Q: The target is a fluoroacetyl-CoA-specific thioesterase-like domain-containing protein from Mycosphaerellales: MAGGQLKDGTTLTSHFKVLESDLASVVSPDPTDVHARVLATPRVIAFMEMVSARMLVPHLAPGQLSVGVKVDDMTHSAATQVGKEVSVTATFLRKEGKKFLFDVVAADGAGEIGKARHERAIVDEERLMSGARKRAAGGSKI

The starting nanobody, numbered sequentially, is: QVQLVETGGGLVQPGGSLRLSCTASGFISSNDYMTWYRQAPGKQRELVAVIFGDNGETNYTDSVRGRFTISRDNTKNMVYLQMNSLKPEDTAVYYCNVGNSKSWGQGTQVTVSS

The two are predicted to dock like this:
Amino acid sequence: MAGGQLKDGTTLTSHFKVLESDLASVVSPDPTDVHARVLATPRVIAFMEMVSARMLVPHLAPGQLSVGVKVDDMTHSAATQVGKEVSVTATFLRKEGKKFLFDVVAADGAGEIGKARHERAIVDEERLMSGARKRAAGGSKI
Amino acid sequence: QVQLVETGGGLVQPGGSLRLSCTASGFISSNDYMTWYRQAPGKQRELVAVIFGDNGETNYTDSVRGRFTISRDNTKNMVYLQMNSLKPEDTAVYYCNVGNSKSWGQGTQVTVSS
Repeated sequence: MAGGQLKDGTTLTSHFKVLESDLASVVSPDPTDVHARVLATPRVIAFMEMVSARMLVPHLAPGQLSVGVKVDDMTHSAATQVGKEVSVTATFLRKEGKKFLFDVVAADGAGEIGKARHERAIVDEERLMSGARKRAAGGSKI
Repeated sequence: QVQLVETGGGLVQPGGSLRLSCTASGFISSNDYMTWYRQAPGKQRELVAVIFGDNGETNYTDSVRGRFTISRDNTKNMVYLQMNSLKPEDTAVYYCNVGNSKSWGQGTQVTVSS
């Protein structure tokens, strides 16, 4: 757990109250878009990434952070109104090379609302920013 | 730039309790996480506990789970570590941190000895 090796099958659950800033109508400010007043799919993805990242915090050296690499097979299958609580559970599956693989499930009081497969990598912040600047100058990818 | 000041360390008998405090000065986002680390002589600094700013959820290294409790007061930019059932192996200098900053305070010494 914290301070030790991250074991396959470890889970972490976090809870998020749906805020006005999380609604589809707010996430897409384009006046030609029509959205219901429910939790936006991009925010479900954000919650999924946050929980997965939190599981990695104990394994970060100073100056390191984790970054999202991939989100696969994402489904958002039910609507959740503002003010309701969403629980998100990440399960660490395994490490493949430098990537940490997660299964992530989101639920509200009525049941599951979404799921995805997620991959993260641990990187040094200064090296990440140097790579971004190099790409902007016509260099290689991160 | 964040400055960190740890207090509350001391000499305590095995089985005793201490409460550590950390004052963080400077700007701290409510979404930042705060941590306690410790470093015993001759060992690497290791994570002890973490608390997340937005929902208050916590995590602990296995050797302290059930004995230590991290908490925070966002209105005062403070984080605390309540240490119960202390053991000689808990002897270390304790440091707090905000996020995963490379900046450290002086730490506070905890010594658990008969």

A: All structures and outcomes here are computed, so real binding may differ.

Q: Binder Phe52, in CDR2, packs on target Arg54 and Val57. Verdict on F52L?

A: Predicted to be detrimental. No reliable pose emerges, perhaps because leucine lacks the ring's broad, flat face.

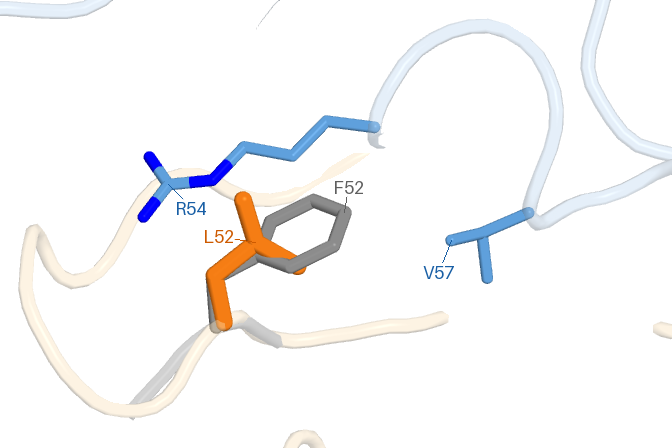
F52L overlaid on the earlier pose by target Arg54 and Val57, with the old side chain gray, the new orange and the target blue. The close-ups each come from a single predicted structure, whose polar contacts are dashed; the discussion ignores those that don't recur across predictions.

Q: Binder Glu57, in CDR2, hydrogen-bonds to target Ser14 and His15. Assess whether E57R damages binding.

A: It does; predicted binding suffers badly. The pose becomes uncertain, and nearby target Arg54 may repel the added positive charge.

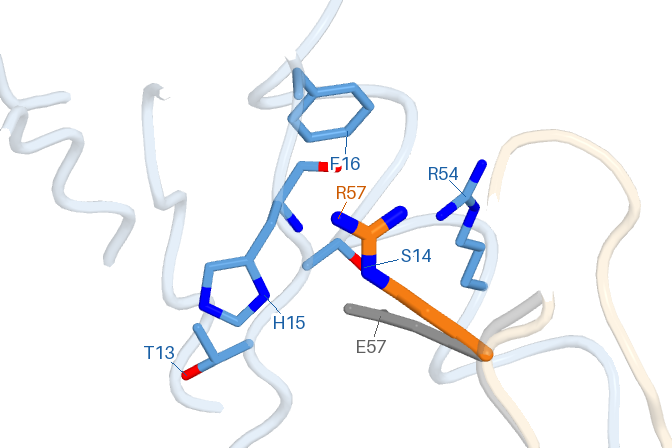
E57R overlaid on the earlier pose near target Ser14, His15 and Arg54.

Q: Binder Tyr33, in CDR1, rests on target Val57. If the template, our best design so far, acquires Y33Q, which direction would binding move?

A: Sharply downward, most likely. No convincing complex is predicted, and flexible, polar glutamine is probably poor cover for valine.

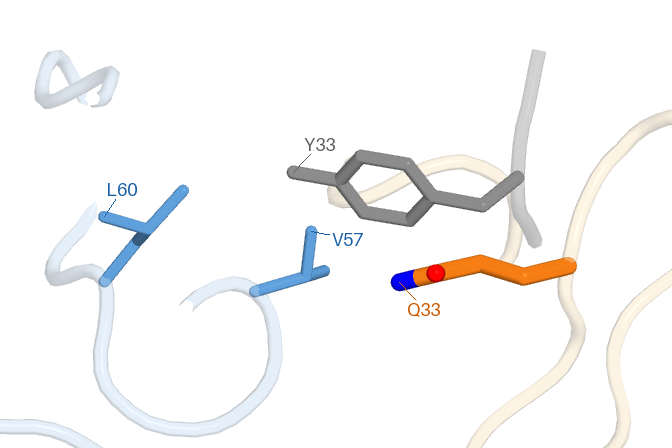
Y33Q near target Val57 and Leu60.

Q: Binder Asn55, in CDR2, hydrogen-bonds to target Arg54. Tell me whether N55F gains or loses affinity.

A: It loses predicted affinity. Its placement is unclear, but phenylalanine cannot keep that bond and may be too bulky.

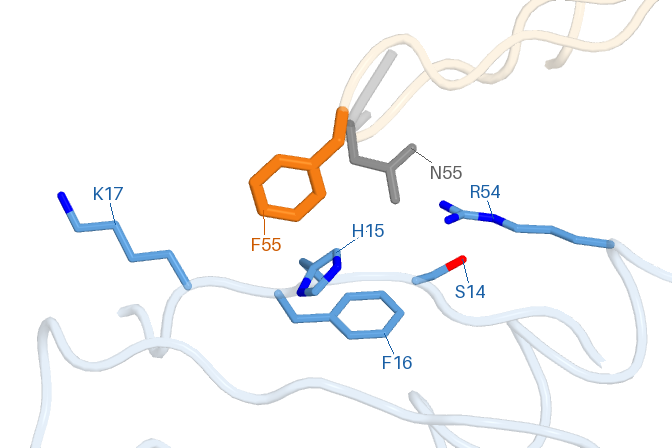
N55F near target His15, Phe16 and Arg54.

Q: Binder Asp54, in CDR2, forms a salt bridge with target Arg54. Verdict on D54Y?

A: Beneficial in the prediction, so it becomes the template. Tyrosine packs on target Phe16 and Met50. Covering this hydrophobic patch apparently outweighs losing the bridge and a hydrogen bond from binder Glu57 to target His15.

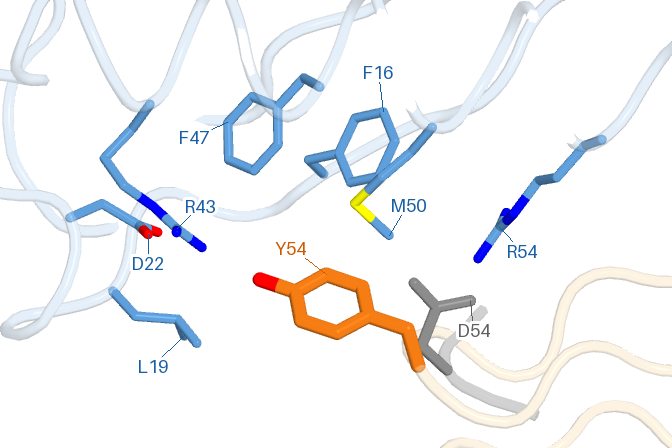
D54Y near target Phe16, Met50 and Arg54.

Q: Binder Phe52 still leans on target Arg54. Assess whether F52Q damages binding.

A: It does; modelled binding falls steeply, with no dependable pose. Glutamine gives up both the ring and its hydrophobicity, which may explain a larger loss than with leucine.

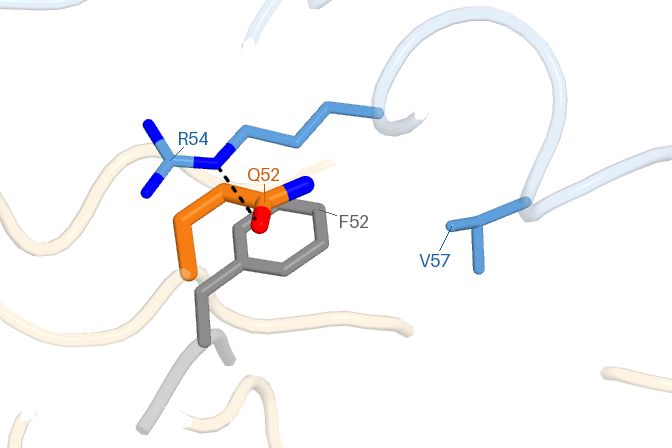
F52Q near target Arg54 and Val57.

Q: In CDR2, binder Asn55 hydrogen-bonds to target Arg54 and the His15 backbone, while binder Asn59 grazes target Leu12. Where would N55D/N59I move binding?

A: Upward, the model suggests, and both mutations are kept. Asp55 forms a salt bridge with target Arg54, Ile59 packs on target Pro58, and binder Val50 now meets target Val57. Binder Glu57 loses its bonds to target Ser14, His15 and Arg54. Charge pairing and nonpolar packing could both help, but this design cannot separate them.

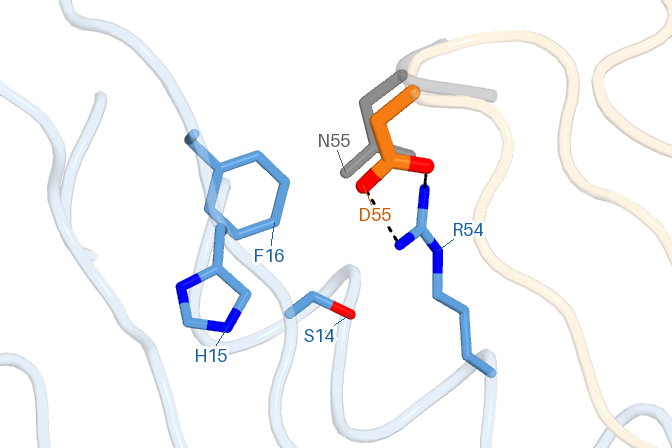
N55D near target His15 and Arg54.

Q: Binder Tyr33 covers target Val57. In CDR3, binder Asn100 touches target Pro62 and hydrogen-bonds to the backbone of Ala61, Gly63 and Gln64. Does Y33L/N100A gain or lose affinity?

A: It loses a great deal of predicted affinity, and no credible pose remains. Losing the ring, the amide or both could be responsible.

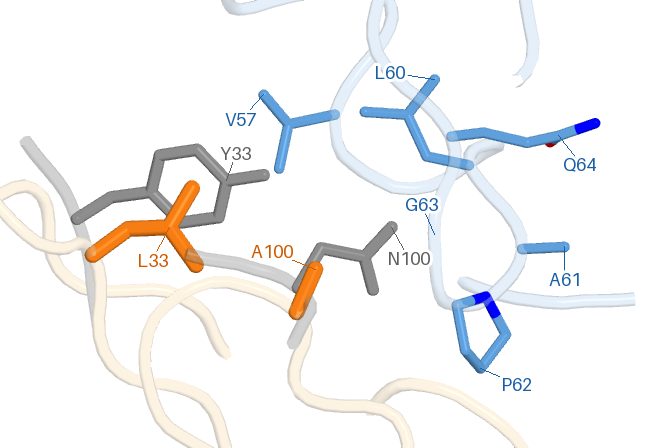
Y33L/N100A near target Val57 and the Ala61 to Gln64 stretch.

Q: Binder Lys102, in CDR3, lies on target Pro62 and Gly63 and pairs with Glu126. Verdict on K102R?

A: Neutral, as predicted, so lysine stays. Arginine keeps the packing and pairs with target Asp124 instead, while binder Leu47 picks up target Ala2. Either long, positive side chain seems to suit this acidic spot.

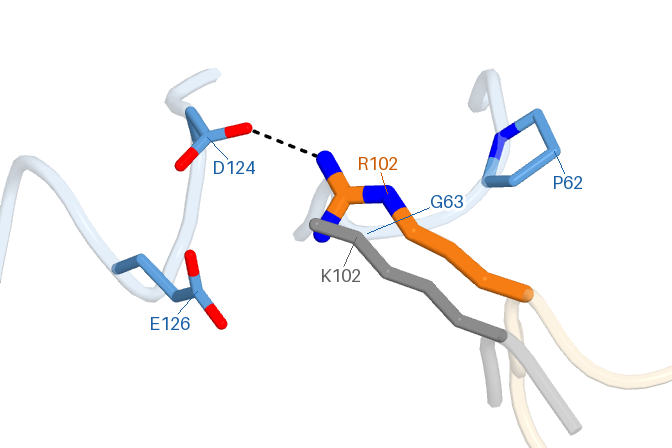
K102R near target Pro62, Gly63, Asp124 and Glu126.

Q: Binder Asn100 holds the target backbone at Ala61, Gly63 and Gln64. Assess whether N100K damages binding.

A: It does; computed binding suffers. Lysine keeps the Gly63 backbone bond, packs along the target through Leu65 and forms a salt bridge with Glu125. That apparently cannot replace the short amide's hydrogen bonds to Ala61 and Gln64.

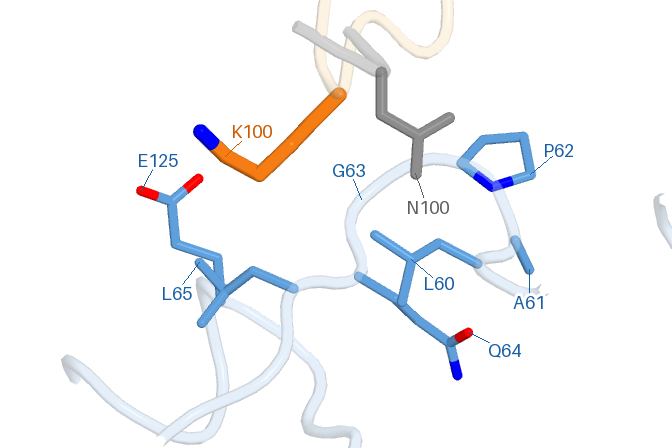
N100K near target Ala61, Gln64, Leu65 and Glu125.

Q: Binder Ser101, in CDR3, only brushes target Pro62. Which way would S101N move binding?

A: Upward in the prediction, and it joins the template. Asparagine makes just as little contact, so the effect may be indirect. Neighboring Asn100 now packs on target Gly63 and hydrogen-bonds to Glu125, giving up its bond to Ala61.

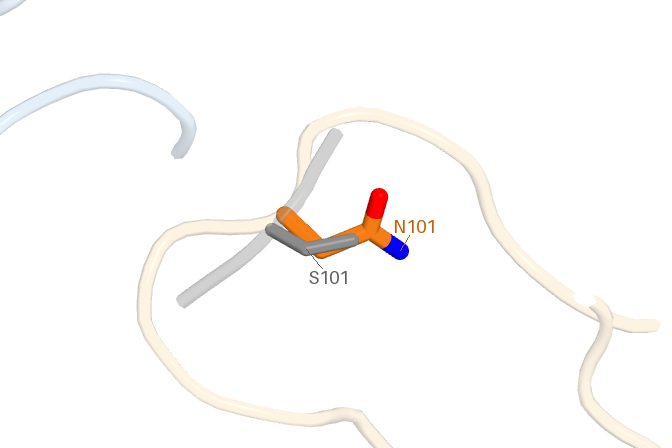
S101N, with no target residue close enough to draw.

Q: Binder Asp32, in CDR1, has no lasting target contact. Tell me whether D32S gains or loses affinity.

A: Neither; predicted affinity is about the same, and aspartate stays. Serine makes no steady contact either, which probably explains it.

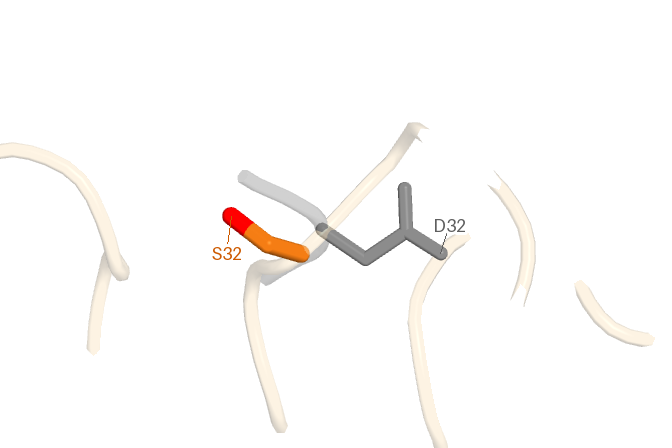
D32S, with no target residue close enough to draw.

Q: Binder Phe52 sits against target Arg54 and Val57. Verdict on F52Y?

A: Detrimental in the model. Tyrosine keeps both contacts and adds a hydrogen bond to the target Arg54 backbone, so the contacts don't explain the loss. Burying a hydroxyl may cost more than that bond repays.

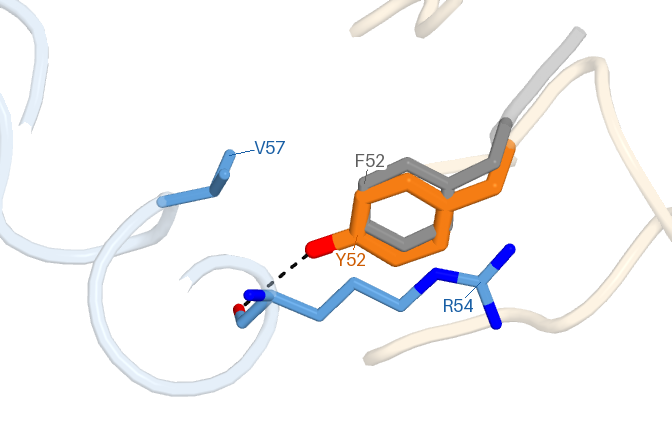
F52Y beside target Arg54 and Val57.

Q: Binder Tyr33 packs against target Val57. Assess whether Y33F damages binding.

A: It does; predicted binding suffers greatly. Phenylalanine still meets Val57, but binder Asn100 loses its bond to the target Gln64 backbone. The hydroxyl may help organize the interface, though the contacts don't show how.

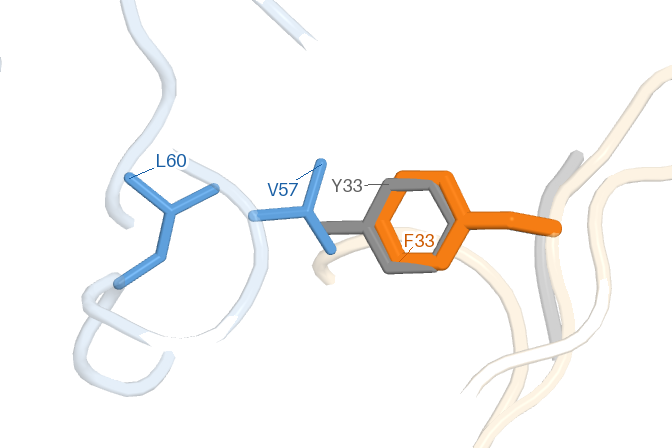
Y33F near target Val57 and Leu60.

Q: Binder Glu57 now only skims target His15 and Arg54. If the template acquires E57F, where does binding go?

A: Upward, by prediction, and the mutation is kept. Phenylalanine packs on target Leu12 and Arg54. With glutamate's bonds already gone, an uncharged ring probably adds useful surface at little cost.

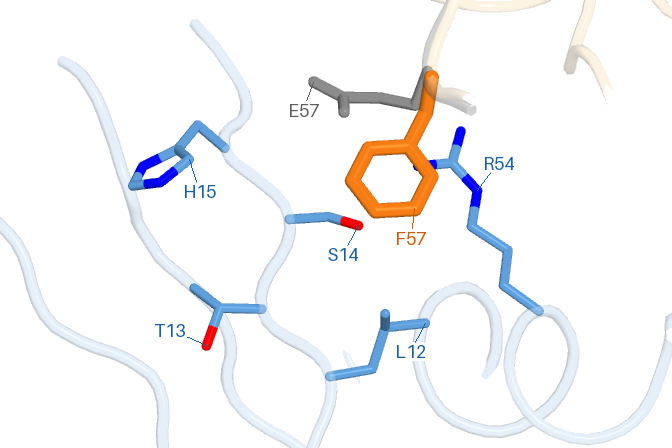
E57F near target Leu12, His15 and Arg54.

Q: Binder Phe52 contacts target Arg54 and Val57, and binder Ile59 contacts target Pro58. Does F52K/I59R gain or lose affinity?

A: It loses heavily in predicted affinity, with no trustworthy pose. Both mutations replace hydrophobic packing with positive charge on an arginine-bearing helix, and either could be the cause.

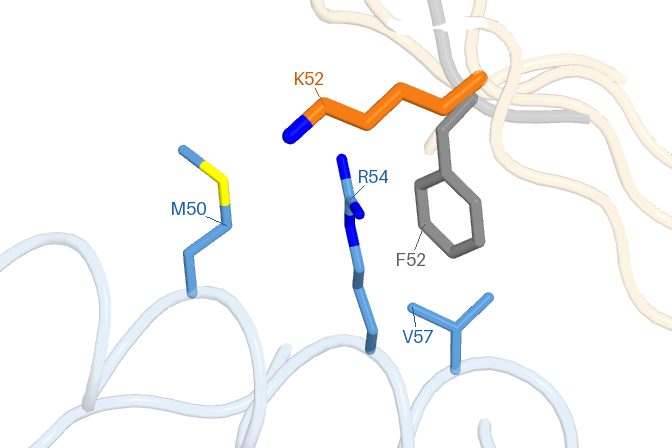
F52K overlaid on the earlier pose near target Met50, Arg54 and Val57.

Q: Binder Ile59 rests on target Pro58. Verdict on I59T?

A: Strongly detrimental, the model predicts. Threonine holds no steady contact, probably being too short and polar to pack on the proline.

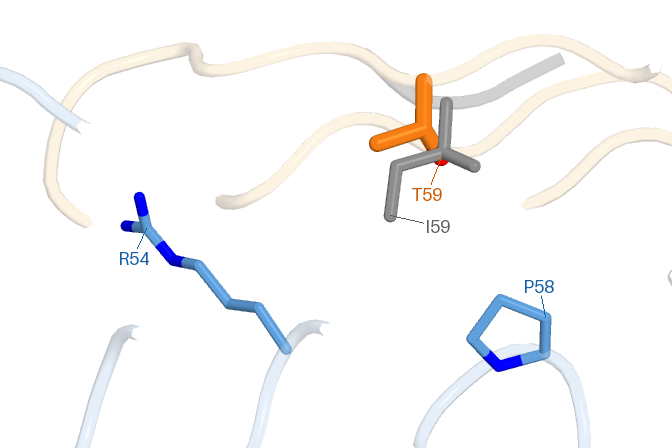
I59T near target Arg54 and Pro58.

Q: Which design is best overall?

A: The one carrying D54Y/N55D/E57F/N59I/S101N, predicted to bind far better than the start, with a confident interface: QVQLVETGGGLVQPGGSLRLSCTASGFISSNDYMTWYRQAPGKQRELVAVIFGYDGFTIYTDSVRGRFTISRDNTKNMVYLQMNSLKPEDTAVYYCNVGNNKSWGQGTQVTVSS

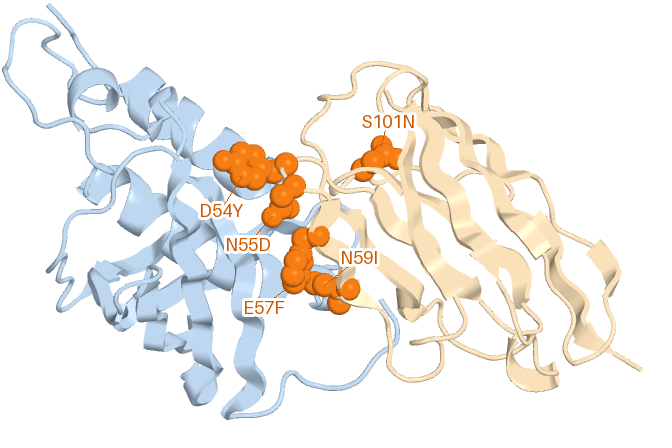
The final complex, with the target pale blue, the binder pale orange and side chains that differ from the start as orange spheres.

Q: What does this target want from a binder?

A: The predictions favor hydrophobic cover around the target helix bearing Arg54, Val57 and Pro58. Binder Tyr33, Val50 and Phe52 meet Val57, while Leu47 and Ile59 meet Pro58. Binder Tyr54 covers target Phe16 and Met50, and binder Phe57 reaches target Leu12. Target Arg54 is flanked by binder Phe52 and Phe57 and paired with the acid Asp55.

In CDR3, they favor Asn100 for bonding to the target backbone and Glu125, asparagine beside it at 101, and lysine or arginine at 102 facing the target's acidic residues.

They disfavor positive charge near target Arg54, a bulky ring at binder 55, lysine at 100 and a small polar residue at 59. Even similar rings are not interchangeable: the predictions prefer tyrosine at binder 33 and phenylalanine at 52.